Scientist: How does a small protein grip a site where exposed aromatic and aliphatic side chains lie among charged ones? It has to cover the greasy surface without stranding those charges away from water. The target is a DUF2507 domain-containing protein from Anoxybacillus, and the binder is a helical minibinder of 63 residues.

The target sequence is: MSGYEQWKQTNISAFSDFLFRQELLPNLFGKETPFILYWAGKELARKYPLATLDDIVAFFEQAGWGNLSLLEEKKDQCDLQLDGSLVAMRFDFGGECTFQLEAGFLAQQFEQQKGYVTEAFEQQKRRAKTVLFTVKWDRKDES

The starting binder, our first parent sequence, is: GPRRRELRLRRHLRRLKEIAASLLDRNPPPVVTAIIVQVGRWMGVPDADAEAAVAEVLVERAQ

Co-folded model of the target and the binder:
């Protein structure tokens, strides 16, 4: 995947991300923004399939989404924490923000890796400036 | 299985119609309807079903 390495190594202002996430996308999709972003995240994961959780963590760093870490893995569920300076800035700005793009991306990556229909849920911890992702798959529902 | 997949498709179609109702005016530009069909594709909704959902919303808006 050398075609994307220059993009991954080049930094831009966090203001660019703010303009897209907080200004443009909500203007286009209004109240449906979180739901549409969840499905867009799944589509993005289909285009960038990853083999392992470590690869997903690296992708989050490279995409500027934040630091993703494993909290707990169960039979049908995985709990992940997202934090980092950009995440903290999004909470500090105030107003509504959504991490549904990341949730959809995670759901689809786990689905591709495990082979079961998978969904992901976000829970924002605004005082801690972290997000808990709960990724759940149904071992009776193969994809 | 097939029953679970059918139930998911019905749920996704219902949700896509709600999105269409939220985004479509009475006379929407063609690009808005194309966006809704694209969201449907991400959700696994066949184009014909998404187009029918859009058409249904537009009929309801005309009433």

Colleague: Every structure and every effect on binding here comes from computation, not from measurement.

Scientist: The first design is p.Leu23Met + p.Trp42Phe + p.Met43Ala. Binder Leu23 touches target Phe29. On the binder's second helix, Trp42 lies against target Trp39, Ala40 and Glu43, its backbone hydrogen-bonded to Arg46, while binder Met43 meets target Phe35 and Trp39. How do these substitutions change affinity?

Colleague: They are predicted to lower it greatly. Binder Met23 and Phe42 keep the same partners, but Ala43 loses target Phe35. Smaller side chains may cover the aromatic patch poorly despite new contacts nearby, though no single substitution can be blamed.

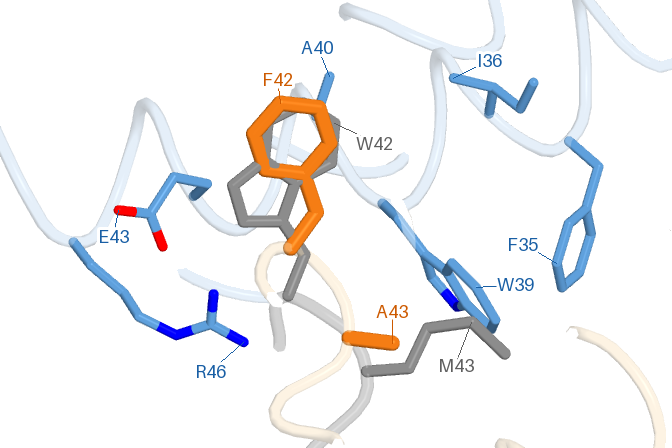
The substitutions p.Trp42Phe + p.Met43Ala, with old side chains gray, new ones orange, and target residues including Phe35 and Trp39 blue. Dashes in these pictures mark polar contacts in a single prediction; the discussion ignores those that don't recur across predictions.

Scientist: On the binder's first helix, Ile19 touches target Glu32 and Phe35, and binder Ser22 meets that same glutamate. Binder Met43 rests on the aromatic pair. How does p.Ile19Lys + p.Ser22Arg + p.Met43Asp fare against the parent sequence?

Colleague: Far worse in the predictions, which yield no reliable bound arrangement. Burying charges where two hydrophobic side chains sat plausibly costs more than any attraction to target Glu32 repays.

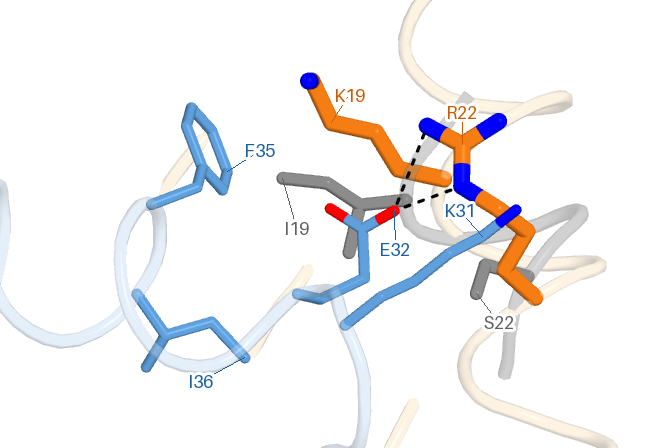
The substitutions p.Ile19Lys + p.Ser22Arg, with target Lys31, Glu32, Phe35 and Ile36.

Scientist: Binder Arg15 forms a salt bridge with target Glu32 and leans on Phe35. Would p.Arg15Val bind less well than the parent sequence?

Colleague: Yes, less well, as modelled. Valine makes no lasting target contact, probably because it is too short. New contacts from binder Arg4 and Arg26 do not make up the difference.

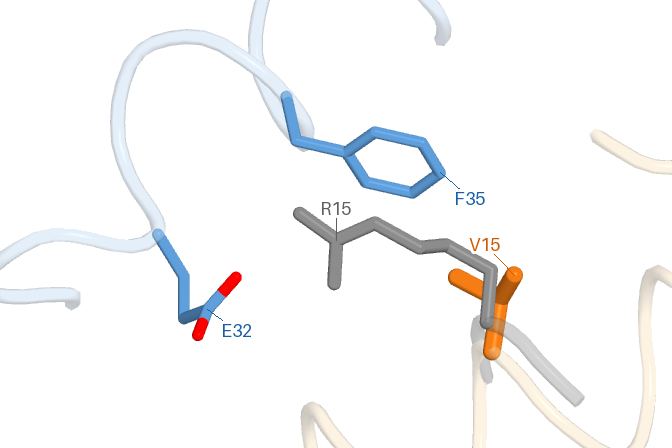
The substitution p.Arg15Val beside target Glu32 and Phe35.

Scientist: Binder Arg4 pairs with target Asp138 and touches Lys140 and Asp141. Binder Arg15 and Trp42 have their partners around target Phe35 and Trp39. Should I expect p.Arg4His + p.Arg15Val + p.Trp42Leu to leave binding intact, or change it?

Colleague: Expect a large change for the worse. The binder cannot be placed with confidence, perhaps because three separate points of attachment are shortened at once.

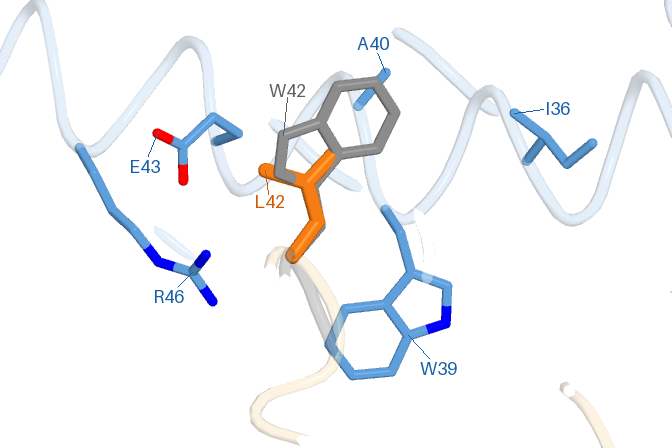
The p.Trp42Leu substitution, laid onto the parent's pose, with target Trp39, Ala40, Glu43 and Arg46.

Scientist: Binder Ile19 sits against target Glu32 and Phe35. Would p.Ile19Val disrupt binding?

Colleague: No, it enhances predicted binding, and this design becomes the parent sequence. Valine touches the same two residues, so the contacts alone do not explain the gain. A branched side chain one carbon smaller may simply fit more comfortably.

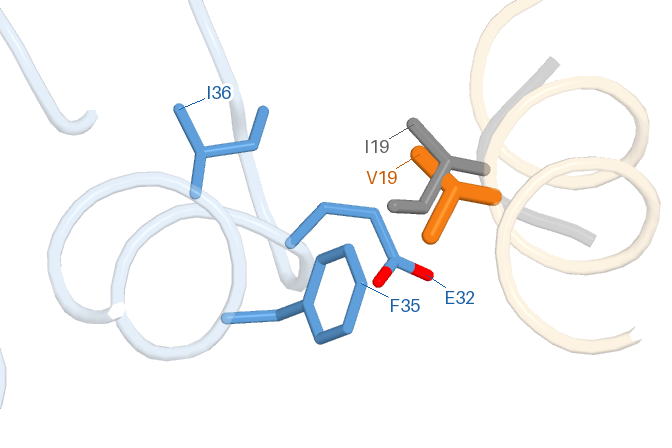
The substitution p.Ile19Val, with target Glu32, Phe35 and Ile36.

Scientist: In this parent, binder Arg8 touches target Val117 and forms a salt bridge with Asp141, both in loops. What does p.Arg8Tyr do to affinity?

Colleague: It lowers the computed affinity. Tyrosine reaches both residues, but offers the aspartate a hydrogen bond in place of a charge pair. Its rigid ring may suit these loops less well than a flexible chain.

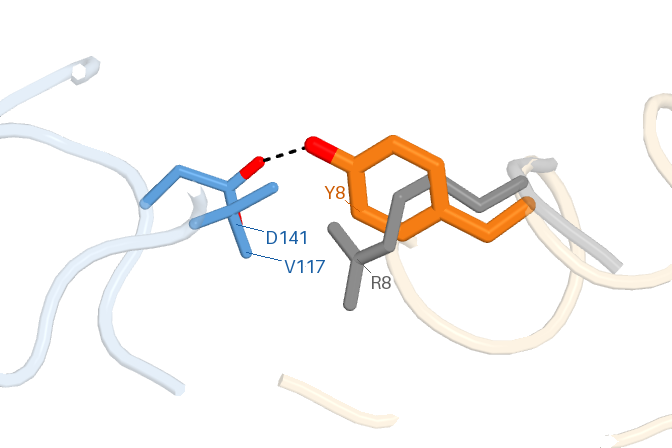
The substitution p.Arg8Tyr near target Val117 and Asp141.

Scientist: Binder Ser22 hydrogen-bonds to target Glu32, binder Val39 touches target Ile36, and binder Trp42 covers target Trp39, Ala40 and Glu43. Briefly, how does p.Ser22Lys + p.Val39Leu + p.Trp42Tyr compare with the parent sequence?

Colleague: It is predicted to fare much worse. Yet the lysine forms a salt bridge with target Glu32, the leucine adds target Phe35 and Trp39, and the tyrosine keeps the tryptophan's partners. Other contacts come and go without clearly explaining the drop. Leucine might crowd the interface, or tyrosine might cover too little of it.

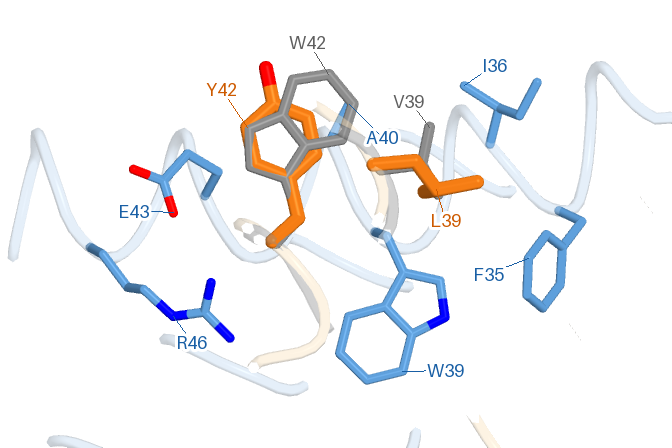
The substitutions p.Val39Leu + p.Trp42Tyr, with target residues including Phe35, Ile36, Trp39 and Glu43.

Scientist: Binder Arg8 reaches target Val117 and Asp141, and binder Met43 rests on target Phe35 and Trp39. Would p.Arg8His + p.Met43Phe bind less well?

Colleague: Yes, far less well by prediction, and no dependable complex emerges. Phenylalanine is hydrophobic, but may be unable to bend around the target's rings as methionine can. Its effect cannot be separated from the histidine's.

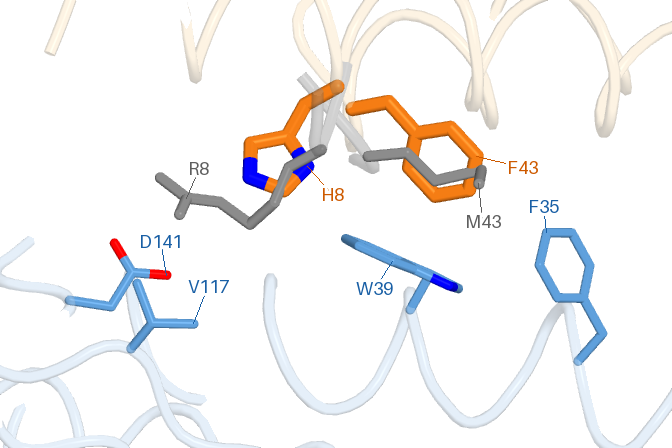
The substitutions p.Arg8His + p.Met43Phe, with target Phe35, Trp39, Val117 and Asp141.

Scientist: Binder Arg8 has those same loop contacts, while binder Arg15 in this parent touches only target Phe35. Should I expect p.Arg8Met + p.Arg15Glu to preserve binding or alter it?

Colleague: Expect it to stay about the same, so the parent sequence is retained. Binder Met8 has no stable partner and Arg4 loses its salt bridge, while Glu15 still lies on target Phe35. Binder Arg26 gains contacts with target Asn27 and Gly30, which may compensate. Considering the earlier valine, reach may matter more than charge at binder position 15.

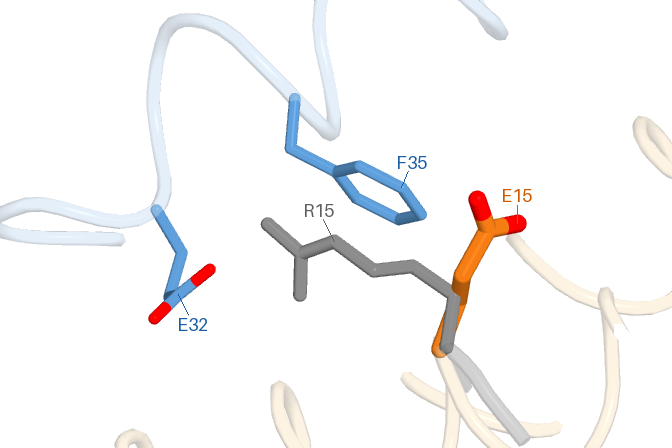
The substitution p.Arg15Glu beside target Glu32 and Phe35.

Scientist: Binder Leu23 now touches target Phe29 and Glu32, and binder Trp42 and Met43 share target Trp39. Would p.Leu23Arg + p.Trp42Ile + p.Met43Tyr disrupt binding?

Colleague: Yes, modelled binding is severely disrupted, with no trustworthy pose to inspect. Putting a charge beside target Phe29 while reshaping both residues over target Trp39 probably spoils the hydrophobic fit.

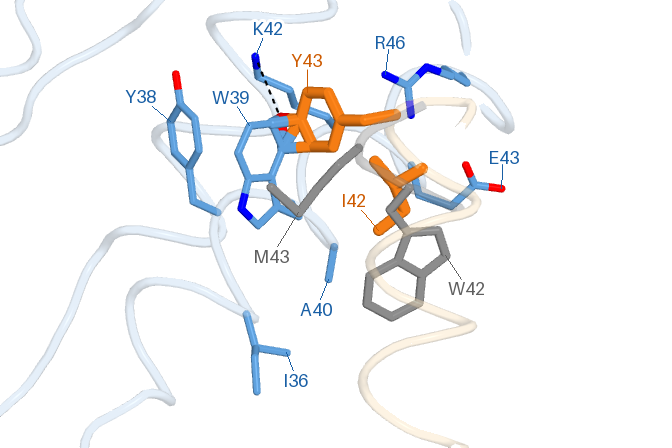
The substitutions p.Trp42Ile + p.Met43Tyr, with target residues including Tyr38, Trp39, Ala40 and Glu43.

Scientist: Neither binder Ala21, in the first helix, nor binder Asn27, in the following loop, holds a steady target contact. How does p.Ala21Asn + p.Asn27His change affinity?

Colleague: It raises predicted affinity greatly, and both substitutions join the parent sequence. Binder Asn21 still has no partner, but His27 hydrogen-bonds to the backbone of target Leu28. Binder Arg26 also bonds to the backbone of target Asn27 and touches Gly30. Fastening this edge plausibly helps, although those arginine contacts also appear in designs that do not improve, and neither substitution is tested alone.

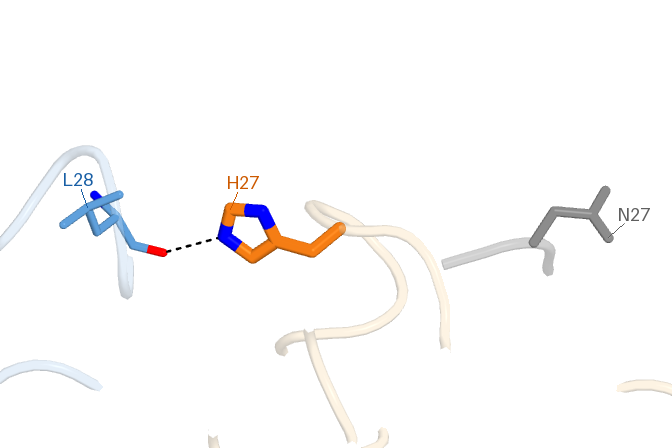
The substitution p.Asn27His near target Leu28, with the old binder laid onto the new pose.

Scientist: Binder Arg3 in the opening loop, Leu13 in the first helix and Arg41 in the second all lack persistent target contacts. How does p.Arg3Thr + p.Leu13Val + p.Arg41Ser fare beside the parent sequence?

Colleague: Better, as computed, and all three are carried forward. None of the new residues engages the target either, so contacts offer no explanation. An indirect effect of lower positive charge or altered helix packing is possible.

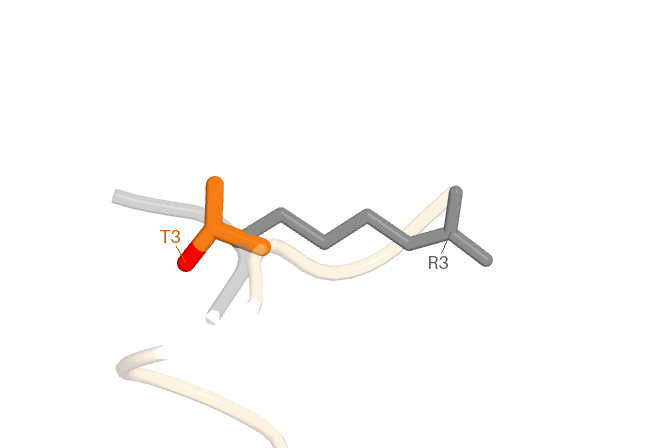
The substitution p.Arg3Thr, with no target residue close enough to draw.

Scientist: Binder Arg4 pairs with target Asp138 and touches Lys140. Would p.Arg4Asn bind less well than the parent sequence?

Colleague: No, it is predicted to bind about as well, and the parent keeps its arginine. Asparagine trades those contacts for one with target Asp141. The salt bridge seems to add little, as is common where water competes for the charges.

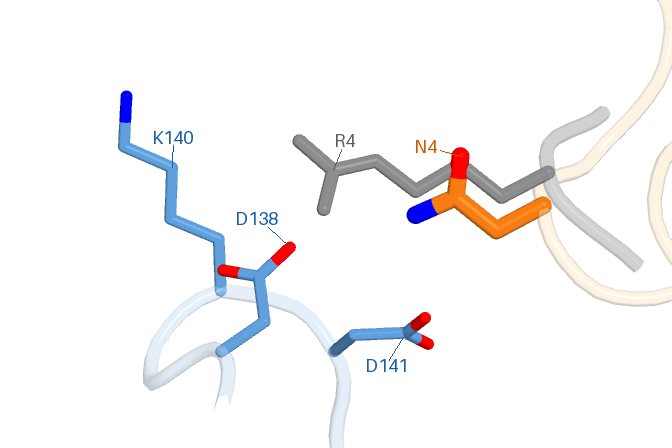
The substitution p.Arg4Asn, with target Asp138, Lys140 and Asp141.

Scientist: Binder Arg26, at the end of the first helix, hydrogen-bonds to the backbone of target Pro26 and Asn27 and lies against Gly30. Should I expect p.Arg26Val to leave binding intact, or change it?

Colleague: Expect a change for the worse. Valine keeps none of those contacts, presumably because it lacks both arginine's length and its side-chain hydrogen-bond donors, which suit backbone carbonyls.

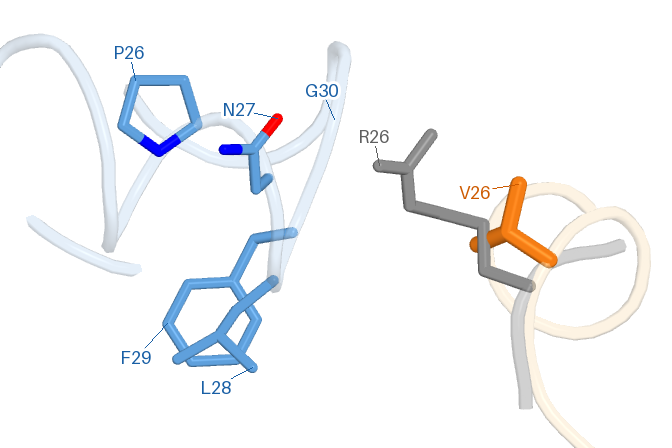
The substitution p.Arg26Val beside the target stretch from Pro26 to Gly30.

Scientist: Binder Asp49 and Ala52 sit in the third helix, without regular target contact. Would p.Asp49Leu + p.Ala52Arg disrupt binding?

Colleague: No, computed binding looks undisturbed, and the parent sequence stays. The replacements find no target partners either, which probably explains the tolerance.

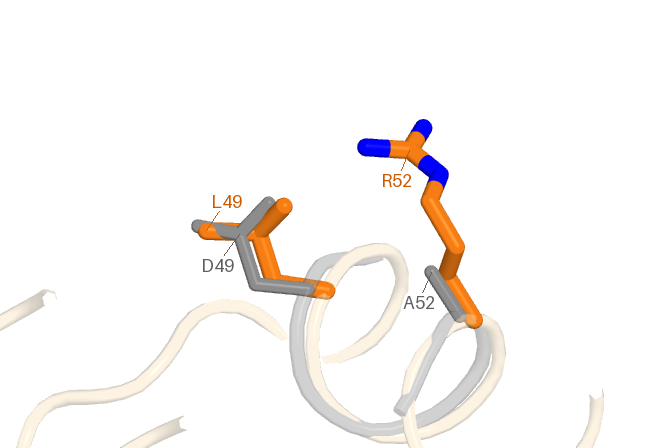
The substitutions p.Asp49Leu + p.Ala52Arg, with no target residue near enough to show.

Scientist: Binder Val19 nestles against target Glu32 and Phe35. How does p.Val19His change affinity?

Colleague: Predicted affinity falls sharply. Histidine keeps both partners and adds a hydrogen bond to target Glu32, and nearby packing gains appear. However, binder Arg15 loses the salt bridge it makes to that glutamate in this parent, and binder Leu23 loses target Phe29. The larger, polar ring probably shifts its neighbours, consistent with valine outranking isoleucine here.

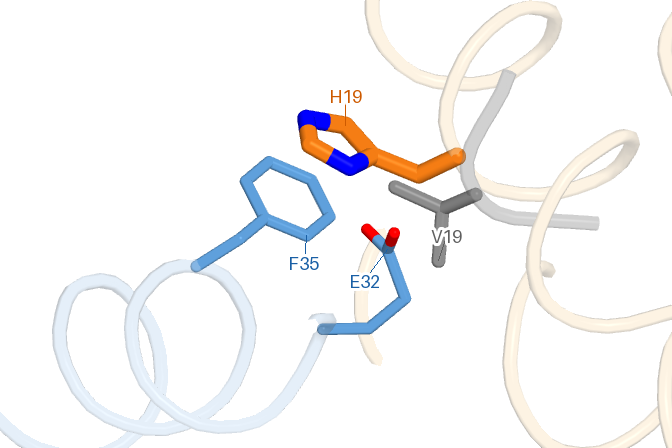
The substitution p.Val19His, with target Glu32 and Phe35.

Scientist: Which design ranks best overall?

Colleague: The one carrying p.Arg3Thr + p.Leu13Val + p.Ile19Val + p.Ala21Asn + p.Asn27His + p.Arg41Ser. It is predicted to bind far better than the start, with a confidently modelled interface.

Its sequence is: GPTRRELRLRRHVRRLKEVANSLLDRHPPPVVTAIIVQVGSWMGVPDADAEAAVAEVLVERAQ

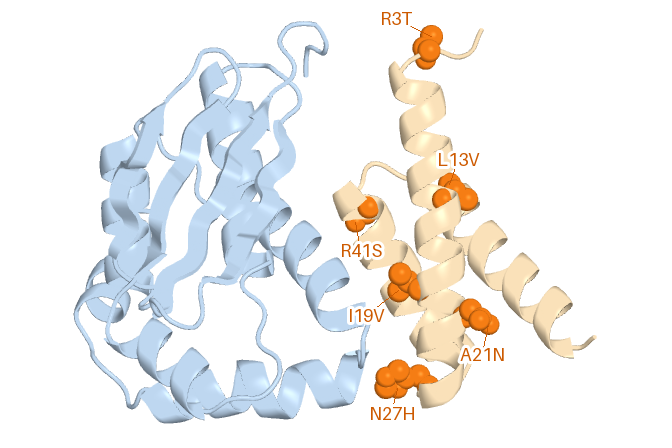
The whole final complex, with the target pale blue, the binder pale orange, and side chains that differ from the start as orange spheres.

Scientist: What does this target want from a binder?

Colleague: The predictions favor a closely fitted hydrophobic centre. That means a small, nonpolar binder Val19 against target Phe35, with binder Val39, Trp42 and Met43 covering target Phe35, Ile36 and Trp39, and binder Leu23 and Ile35 on target Phe29. Every design altering binder Trp42 or Met43 ranks far lower, though always with other substitutions present.

At the edge, they favor hydrogen bonds from binder Arg26 and His27 to the target backbone from Pro26 to Leu28, and a side chain at binder position 15 long enough to reach target Phe35. The salt bridges from binder Arg4 and Arg8 look more negotiable, although tyrosine at position 8 is disfavored. Above all, the predictions argue against bulk or polarity at binder position 19, and against adding charge to the centre or reshaping it, even when the change brings extra contacts.